# Nanobody design against ureidoglycolate hydrolase

Target, ureidoglycolate hydrolase from Pseudomonadota: MNPRFAPWPAAADEVAEPARALTVEALTAEAFAPFGRVLGGGYDPTVTGFSHPGSDFWHVHDFDAGTGGQVEVLWVNYRNDSLRLRVLEAHWLTEQAIVPLGGEIVHVVCPGRDDDPRTPDLARLRAFRVGDGQGVCMQPGCWHASFVLAGQTTCLMLTRHSTTADLVEALQGRHDAVESSIVELAALGEGEVALQV

Starting nanobody, numbered sequentially along the chain: QVQLQESGGGLVQAGGSLRLSCTTSGLYFNNARVSWFRQAPGEEREFVGAIYKITDRTDYADSVKGRFTISRDNAKNTFYLQMNSLKTEDTAVYYCAARAILSLGGILELVYWGQGTQVTVSS

Folding the sequences together gives this model.
């Protein structure tokens, strides 16, 4: 047998039982404020907008793809229903907005450490249900991961074209990602986190 | 495109030392975990130890703690297994492997294995 393609021994490399649990919260602007903005919700008459019997429209957020960035509309199909957090990612040049087009996701976020933002601060992990006509926009450097409760949830995403290209090239083995970082919790000495809905 | 090649195996007397090398090419995942495994004839492949590229955190199996040390040389794209106080039960083919777990809206595992190098510890 060629060892290059042998299966990874599950018992030797398997992550132990989750070290802790994290309760999934309802999404509110106040709770999400350290990570970015909540998108959508009810009509807000205090901002630029207009309401009449046929429509409401109002300002929510000016999306920022960063200096020199081209805004990209991206489609994402989320299917990970494990509800077990093992890995986080962050994007350094751009905000990233995620809006479920139906159904919900469970969105996990945390800031970087105050003394080293390139390391997620796992003591400040939070998890939110995102759906019901709302979305989120994460600030640059927000560590995150997304899950579904079952099946598939399709989301619209706003991001930066170069960030997507950089990450795809890295996944294809052409270079290390430079606009994004990915950190496995085990690399920080932490077990999986179970997300409790 | 990713390749891992072990070297440095051989015959050594019990109590001796040996250093294995795992030279990598095309391993462009900063979050990769590079592990050493071993397999004796008729036995299952056994975890020996690992190092995480991004943090340099190491983990070791209980059977080798205090005797084996994993390190790396980034300039040479090489990971090392320093084996001290060798015992006859350390006789095995030693493999290096690389694994990356990616989120990307889900869990994606990429796994690559080396060809193995024989270590024989004589009494």
């Amino acid at each position: 047998m060629n060892p290059r393609f042998a299966p990874w021994p599950a018992a030797a490399d398997e992550v132990a039982e989750p070290a802790r649990a994290l309760t999934v919260e309802a999404l509110t602007a106040e709770a999400f404020a350290p990570f970015g903005r909540v998108l959508g919700g009810g009509y807000d008459p205090t901002v630029t907008g207009f309401s009449h019997p046929g429509s409401d429209f109002w300002h929510v957020h000016d999306f920022d793809a960063g200096t020199g960035g081209q805004v990209e509309v991206l489609w994402v199909n989320y299917r990970n229903d494990s509800l077990r957090l093992r890995v986080l990612e962050a994007h350094w040049l751009t905000e990233q907005a995620i809006v479920p087009l139906g159904g919900e996701i469970v969105h996990v976020v945390c800031p970087g450490r105050d003394d080293d933002p390139r390391t997620p601060d796992l003591a400040r992990l939070r998890a939110f249900r995102v759906g019901d006509g709302q979305g989120v926009c994460m600030q640059p450097g927000c560590w995150h991961a997304s899950f579904v409760l079952a099946g598939q949830t399709t989301c619209l995403m706003l991001t930066r074209h170069s960030t997507t290209a950089d990450l795809v090239e890295a996944l294809q083995g052409r270079h290390d990602a430079v606009e994004s970082s990915i950190v496995e919790l085990a690399a920080l000495g932490e077990g999986e986190v179970a997300l409790q809905v | 495109q990713v390749q891992l090649q072990e070297s440095g195996g051989g015959l050594v007397q019990a109590g001796g030392s040996l250093r294995l090398s795992c030279t990598t090419s095309g391993l462009y995942f900063n979050n990769a975990r590079v592990s050493w495994f071993r397999q004796a004839p008729g036995e299952e492949r056994e975890f020996v130890g690992a190092i995480y590229k991004i943090t340099d955190r190491t983990d070791y199996a209980d059977s080798v703690k205090g005797r084996f040390t994993i390190s790396r040389d980034n300039a040479k794209n090489t990971f090392y297994l320093q084996m001290n106080s060798l015992k006859t039960e350390d006789t095995a083919v030693y493999y290096c492997a690389a694994r990356a777990i990616l989120s990307l809206g889900g869990i994606l595992e990429l796994v690559y294995w080396g060809q193995g190098t024989q270590v024989t510890v004589s009494s």

All structures and binding effects here are model predictions, not experimental findings.

## Candidate 1

Q: What do Y52D and S103V do to the starting binder?

A: They give a large predicted loss and are dropped. Y52 in CDR2 had rested against target A186 and A187, while S103 in CDR3 touched target V87 and hydrogen-bonded to E89. No reliable pose emerges, so the new contacts are unknown. Losing either the ring or the hydroxyl could matter.

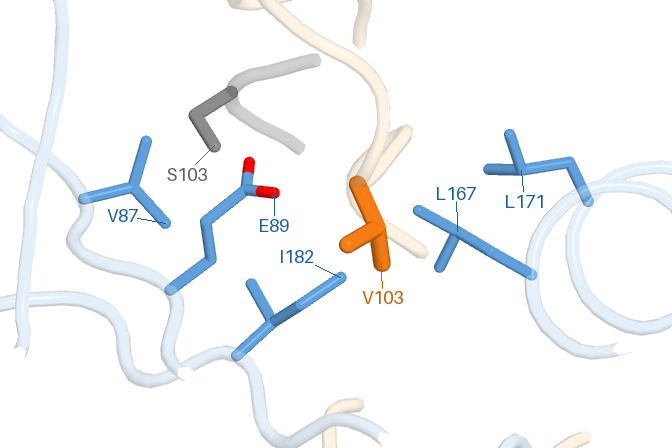
S103V overlaid on the earlier pose near target V87 and E89, with the old side chain gray, the new one orange and target residues blue. Here and below, any dashes link polar atoms that lie close in one sampled model; the text goes by what most predictions agree on, which may be fewer bonds.

## Candidate 2

Q: How do L102P and G105V in CDR3 fare?

A: The binder is predicted to bind more weakly, and the baseline stays. L102 reached target L171 and I182, whereas proline reaches only L171. V105, like the glycine, is marginal to the interface, but binder L104 loses its packing against target L167 and L171. Both changes restrict the backbone and may reshape the loop.

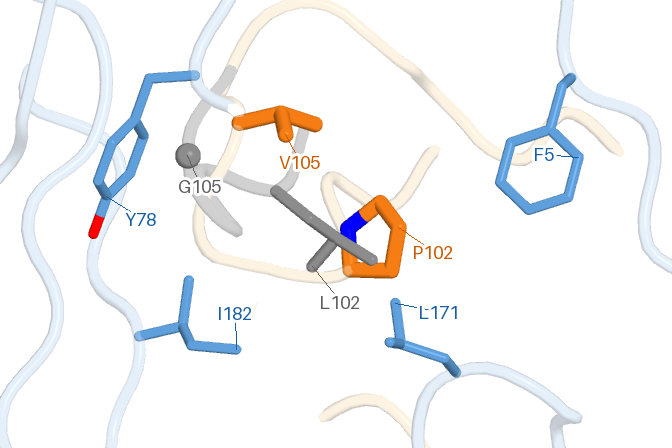
L102P and G105V with target Y78, L171 and I182.

## Candidate 3

Q: What follows from R33K in CDR1 and L102F in CDR3?

A: A predicted gain, and both enter the baseline. F102 keeps the leucine's partners, target L171 and I182, and its larger ring may cover this hydrophobic patch better. K33 gives up the arginine's salt bridge to target D13, while binder N30 gains a hydrogen bond to target D176. This candidate alone cannot assign the credit.

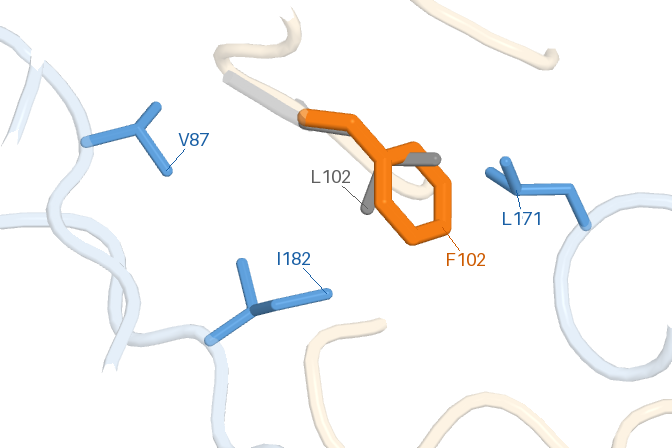
L102F with target V87, L171 and I182.

## Candidate 4

Q: What is the effect of K33Y with G106T in CDR3?

A: The predicted effect is strongly negative, so neither is kept. Y33 packs against target W8, which lysine only grazed, and T106 stays at the fringe of target N80. Binder N30 loses its hydrogen bond to target D176. These contacts hardly explain so large a loss, though the loop may need glycine's flexibility at 106.

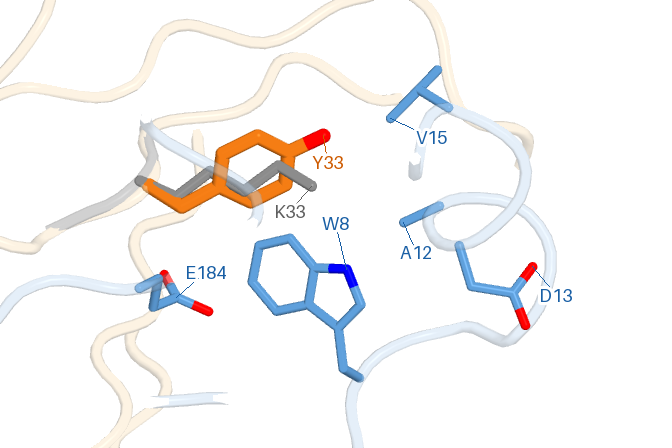
K33Y with target W8, A12 and D13.

## Candidate 5

Q: How does the binder respond to S103R and Y112W in CDR3?

A: The pair is expected to hurt and is set aside. R103 keeps the serine's contact with target V87, adds A145 and hydrogen-bonds to the S146 backbone. Y112 only brushed target N2, and tryptophan finds no stable partner. The extra contacts bring no net benefit, perhaps because a long, charged side chain is costly to fit at 103.

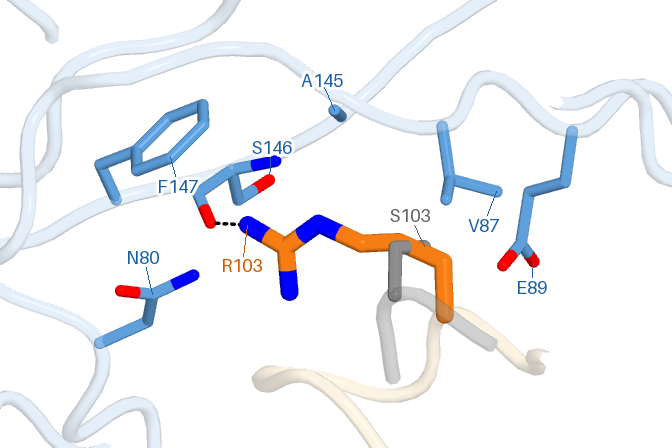
S103R with target V87, A145 and S146.

## Candidate 6

Q: What happens with R99I and G105N in CDR3?

A: There is a predicted loss, and the baseline stands. R99 lay against target W8 and formed a salt bridge with E184, while isoleucine does neither. N105 only skims target V76 to R79. Binder K33 takes over the bridge and the packing around target W8 rearranges, apparently without making up for the arginine.

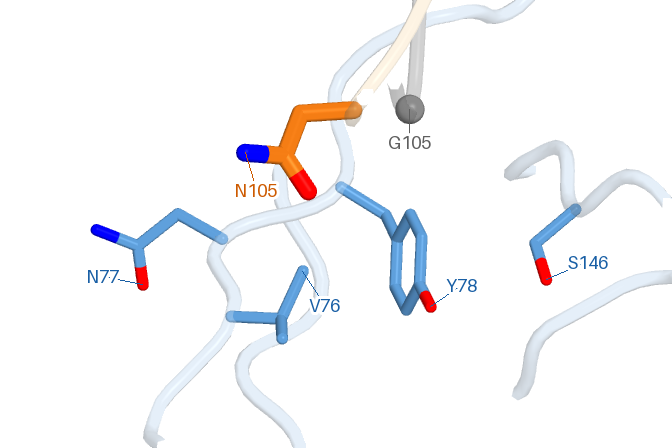
G105N with target V76, N77, Y78 and S146.

## Candidate 7

Q: Where do Y52N and G106E lead?

A: To a large predicted loss, so both are discarded. Y52 had covered target A186 and A187, and G106 sat near target N80, but the candidate has no dependable pose. As in candidate 1, this coincides with a small polar residue replacing Y52, suggesting that the ring matters. G106 was also replaced in candidate 4 and remains a suspect.

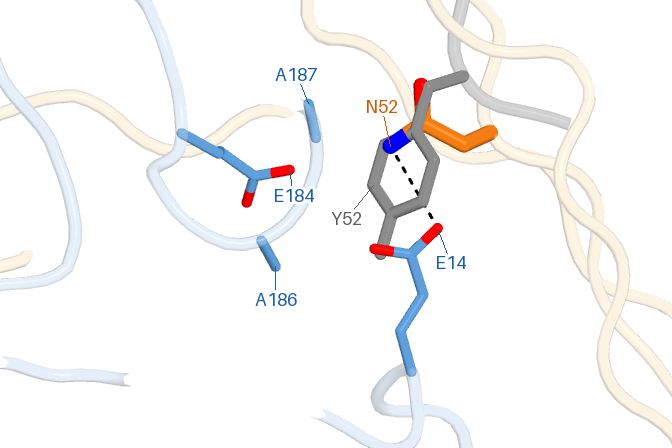
Y52N with target E184, A186 and A187.

## Candidate 8

Q: What comes of K33R with I107L in CDR3?

A: Predicted binding is about the same, and the baseline is retained. R33 restores the salt bridge to target D13, and L107 packs against target R86 as isoleucine did. Unless the changes cancel, that bridge adds little, which points to L102F as the likelier source of candidate 3's gain.

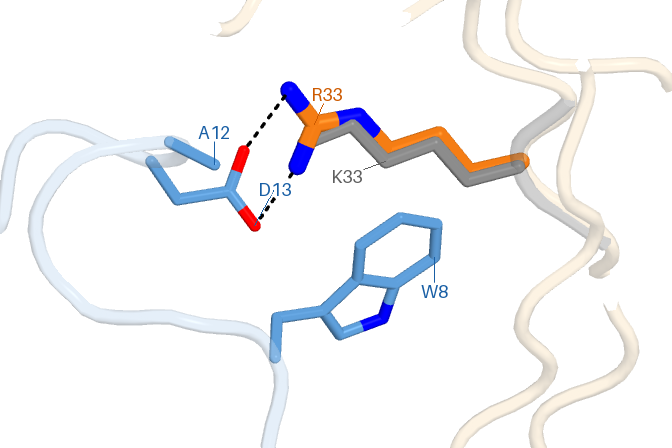
K33R with target W8, A12 and D13.

## Candidate 9

Q: How do T55I in CDR2 and Y112Q compare with the baseline?

A: The candidate is predicted to bind much more weakly and is dropped. T55 both packed against target A187 and hydrogen-bonded to its backbone. Isoleucine has no hydroxyl and hardly reaches it. Binder Y52 also loses target A186, and binder R57 loses target G189. Position 112 is peripheral before and after, so a loosened CDR2 is the more plausible cause.

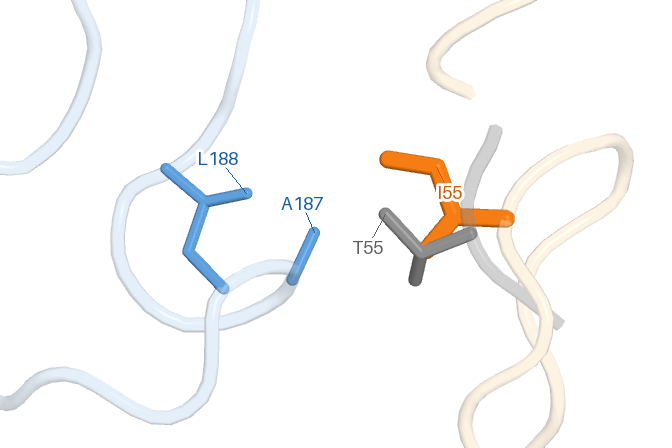
T55I with target A187 and L188.

## Candidate 10

Q: What do L110M and Y112S in CDR3 do?

A: They leave predicted binding essentially unchanged and are not adopted. L110 packed against target R4, whereas methionine only grazes target L171. S112 loses the tyrosine's faint contact with target N2. Neither position appears to carry much of the interface.

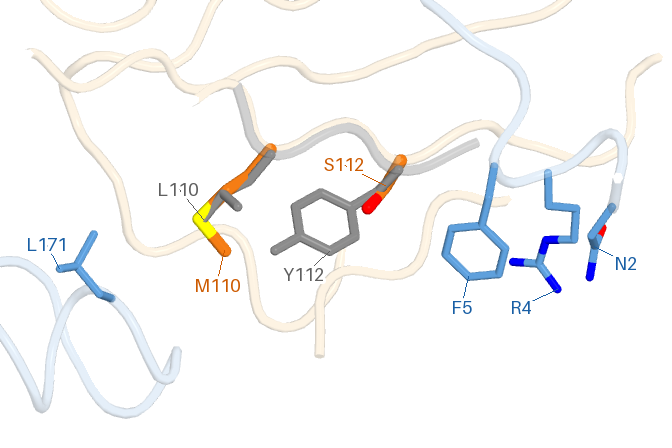
L110M and Y112S with target N2, R4 and L171.

## Candidate 11

Q: What results from Y28H in CDR1 and I101E in CDR3?

A: The predicted effect is negative, leaving the baseline in place. H28 retains target R174 and H175 but loses the tyrosine's contact with G173. E101 still packs against target V87 and E184, as isoleucine did, and gains a salt bridge to R86. However, its negative charge sits beside target E184, and repulsion may outweigh the new bridge.

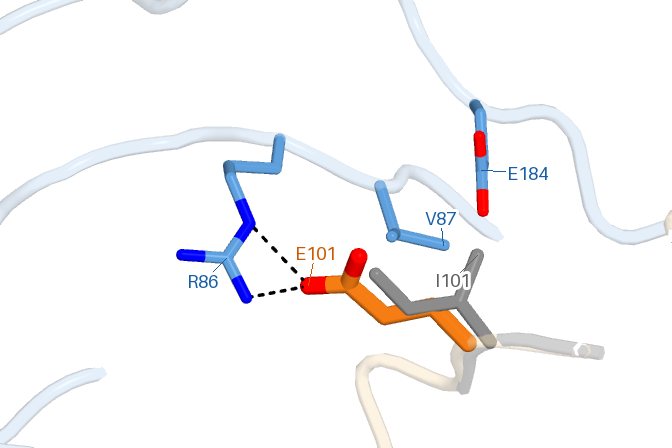
I101E with target R86, V87 and E184.

## Candidate 12

Q: How do F29Y in CDR1 and I54S in CDR2 fare?

A: They are expected to help, and both join the baseline. F29 only brushed the target around A170. Tyrosine packs against that residue and hydrogen-bonds to its backbone, plausibly through the added hydroxyl. Position 54 stays marginal near target A187, and binder N30 loses contacts with target D176. The new bond is an appealing explanation, but I54S may contribute.

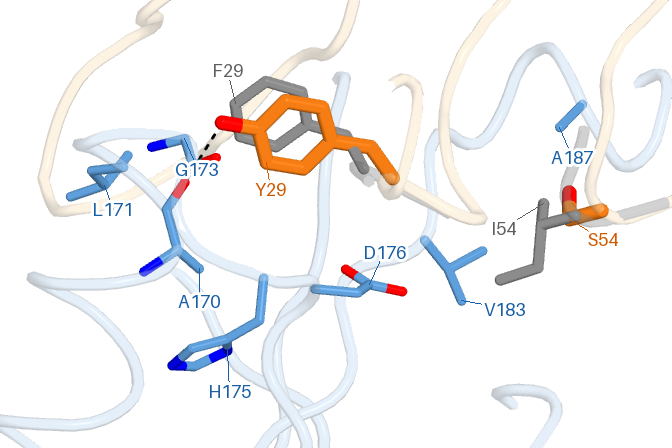
F29Y and I54S with target A170, L171 and A187.

## Candidate 13

Q: What is the effect of Y29F with T55N?

A: The binder is predicted to bind more weakly, so Y29 and T55 stay. F29 loses both the hydrogen bond and the packing at target A170. N55 keeps the backbone bond to target A187 but lacks threonine's packing there. Either loss could account for the result.

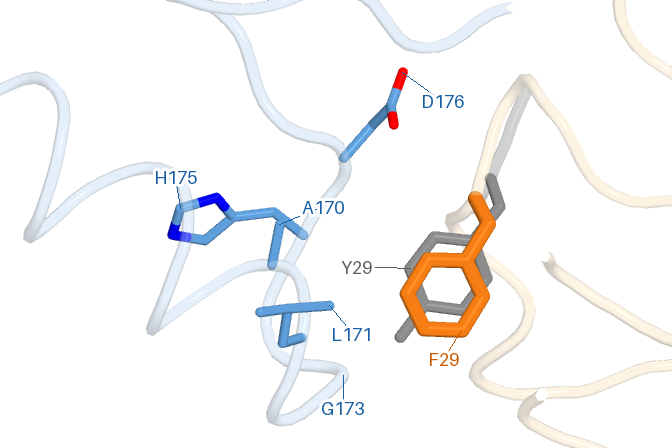
Y29F with target A170, L171 and D176.

## Candidate 14

Q: What follows from A98I and R99I in CDR3?

A: A predicted loss, and neither is carried forward. A98 had grazed target W8, while R99 packed against it and paired with target E184. Neither isoleucine holds a steady contact, and binder K33 again picks up E184. Both R99I candidates lose ground, suggesting that arginine's reach and charge suit this spot despite the positive target R86 nearby.

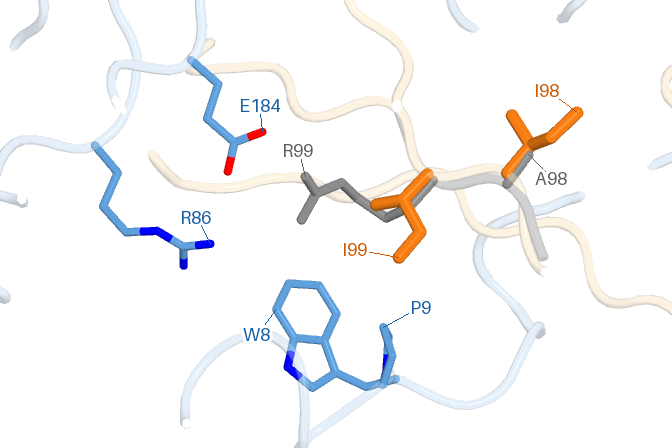
A98I and R99I with target W8, R86 and E184.

## Candidate 15

Q: How does the binder respond to A32V in CDR1 and S103G?

A: It is predicted to bind more tightly and becomes the baseline. Position 32 has no steady target contact as either residue. G103 only brushes target V87 and E89, where serine packed against V87, and binder F47 gains contact with target A12. The contacts do not explain the gain. Glycine may ease the CDR3 turn, or valine may support CDR1.

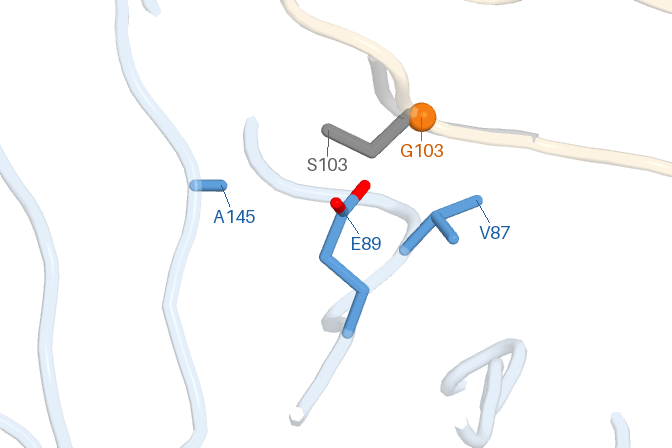
S103G with target V87, E89 and A145.

## Candidate 16

Q: What happens with T55N and I107L?

A: The predicted effect is negative, and both are dropped. N55 again keeps the hydrogen bond to target A187 but loses the packing. L107 holds target R86 but loses V87, which isoleucine touches in this baseline. Since I107L was part of a neutral pair earlier, T55N is the likelier cause, though it is never tested alone.

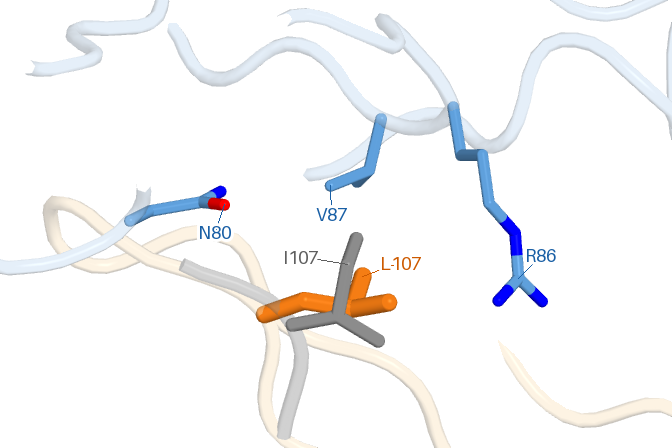
I107L with target N80, R86 and V87.

## The resulting design

Candidate 15 is the best overall and is predicted to bind much more tightly than the start, with a confidently modelled interface. It carries F29Y, A32V, R33K, I54S, L102F and S103G.

Final sequence: QVQLQESGGGLVQAGGSLRLSCTTSGLYYNNVKVSWFRQAPGEEREFVGAIYKSTDRTDYADSVKGRFTISRDNAKNTFYLQMNSLKTEDTAVYYCAARAIFGLGGILELVYWGQGTQVTVSS

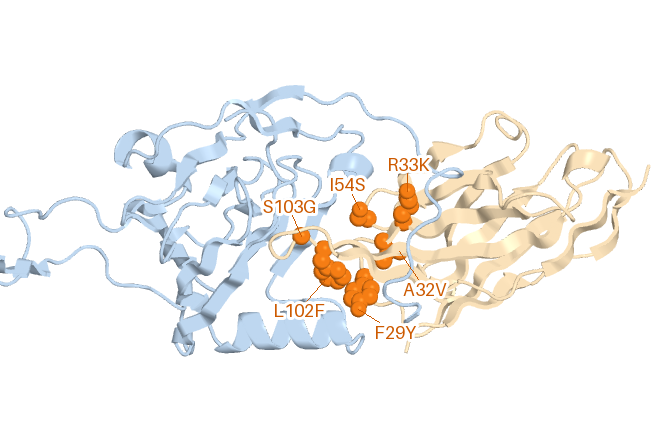
The whole final complex, with the target pale blue, the binder pale orange and side chains that differ from the start as orange spheres.

## What this target wants

Because changes came in pairs, individual preferences are inferences. In CDR3, the predictions favor arginine at 99 to span target W8 and E184, an uncharged hydrophobic residue at 101 against target V87, and phenylalanine at 102 over target L171 and I182. They also favor a small residue at 103 and glycines at 105 and 106.

In CDR1, they favor tyrosines at 28, against target G173 to H175, and at 29, bonding to the target A170 backbone. In CDR2, they favor an aromatic ring at 52 over target A186 and A187, and threonine at 55 for both packing and hydrogen bonding.

Several untested positions also carry the modelled interface. Binder S35, F37, A97 and V111 surround target W8, binder L104 bonds through its backbone to target E89, and binder E109 pairs with target R86. Positions 110 and 112 look more tolerant, and either lysine or arginine appears acceptable at 33.

The predictions argue against small polar residues at 52, isoleucine or asparagine at 55, isoleucine at 99, negative charge at 101, proline at 102, and bulk at 103, 105 or 106. An added contact or salt bridge does not by itself bring a predicted gain.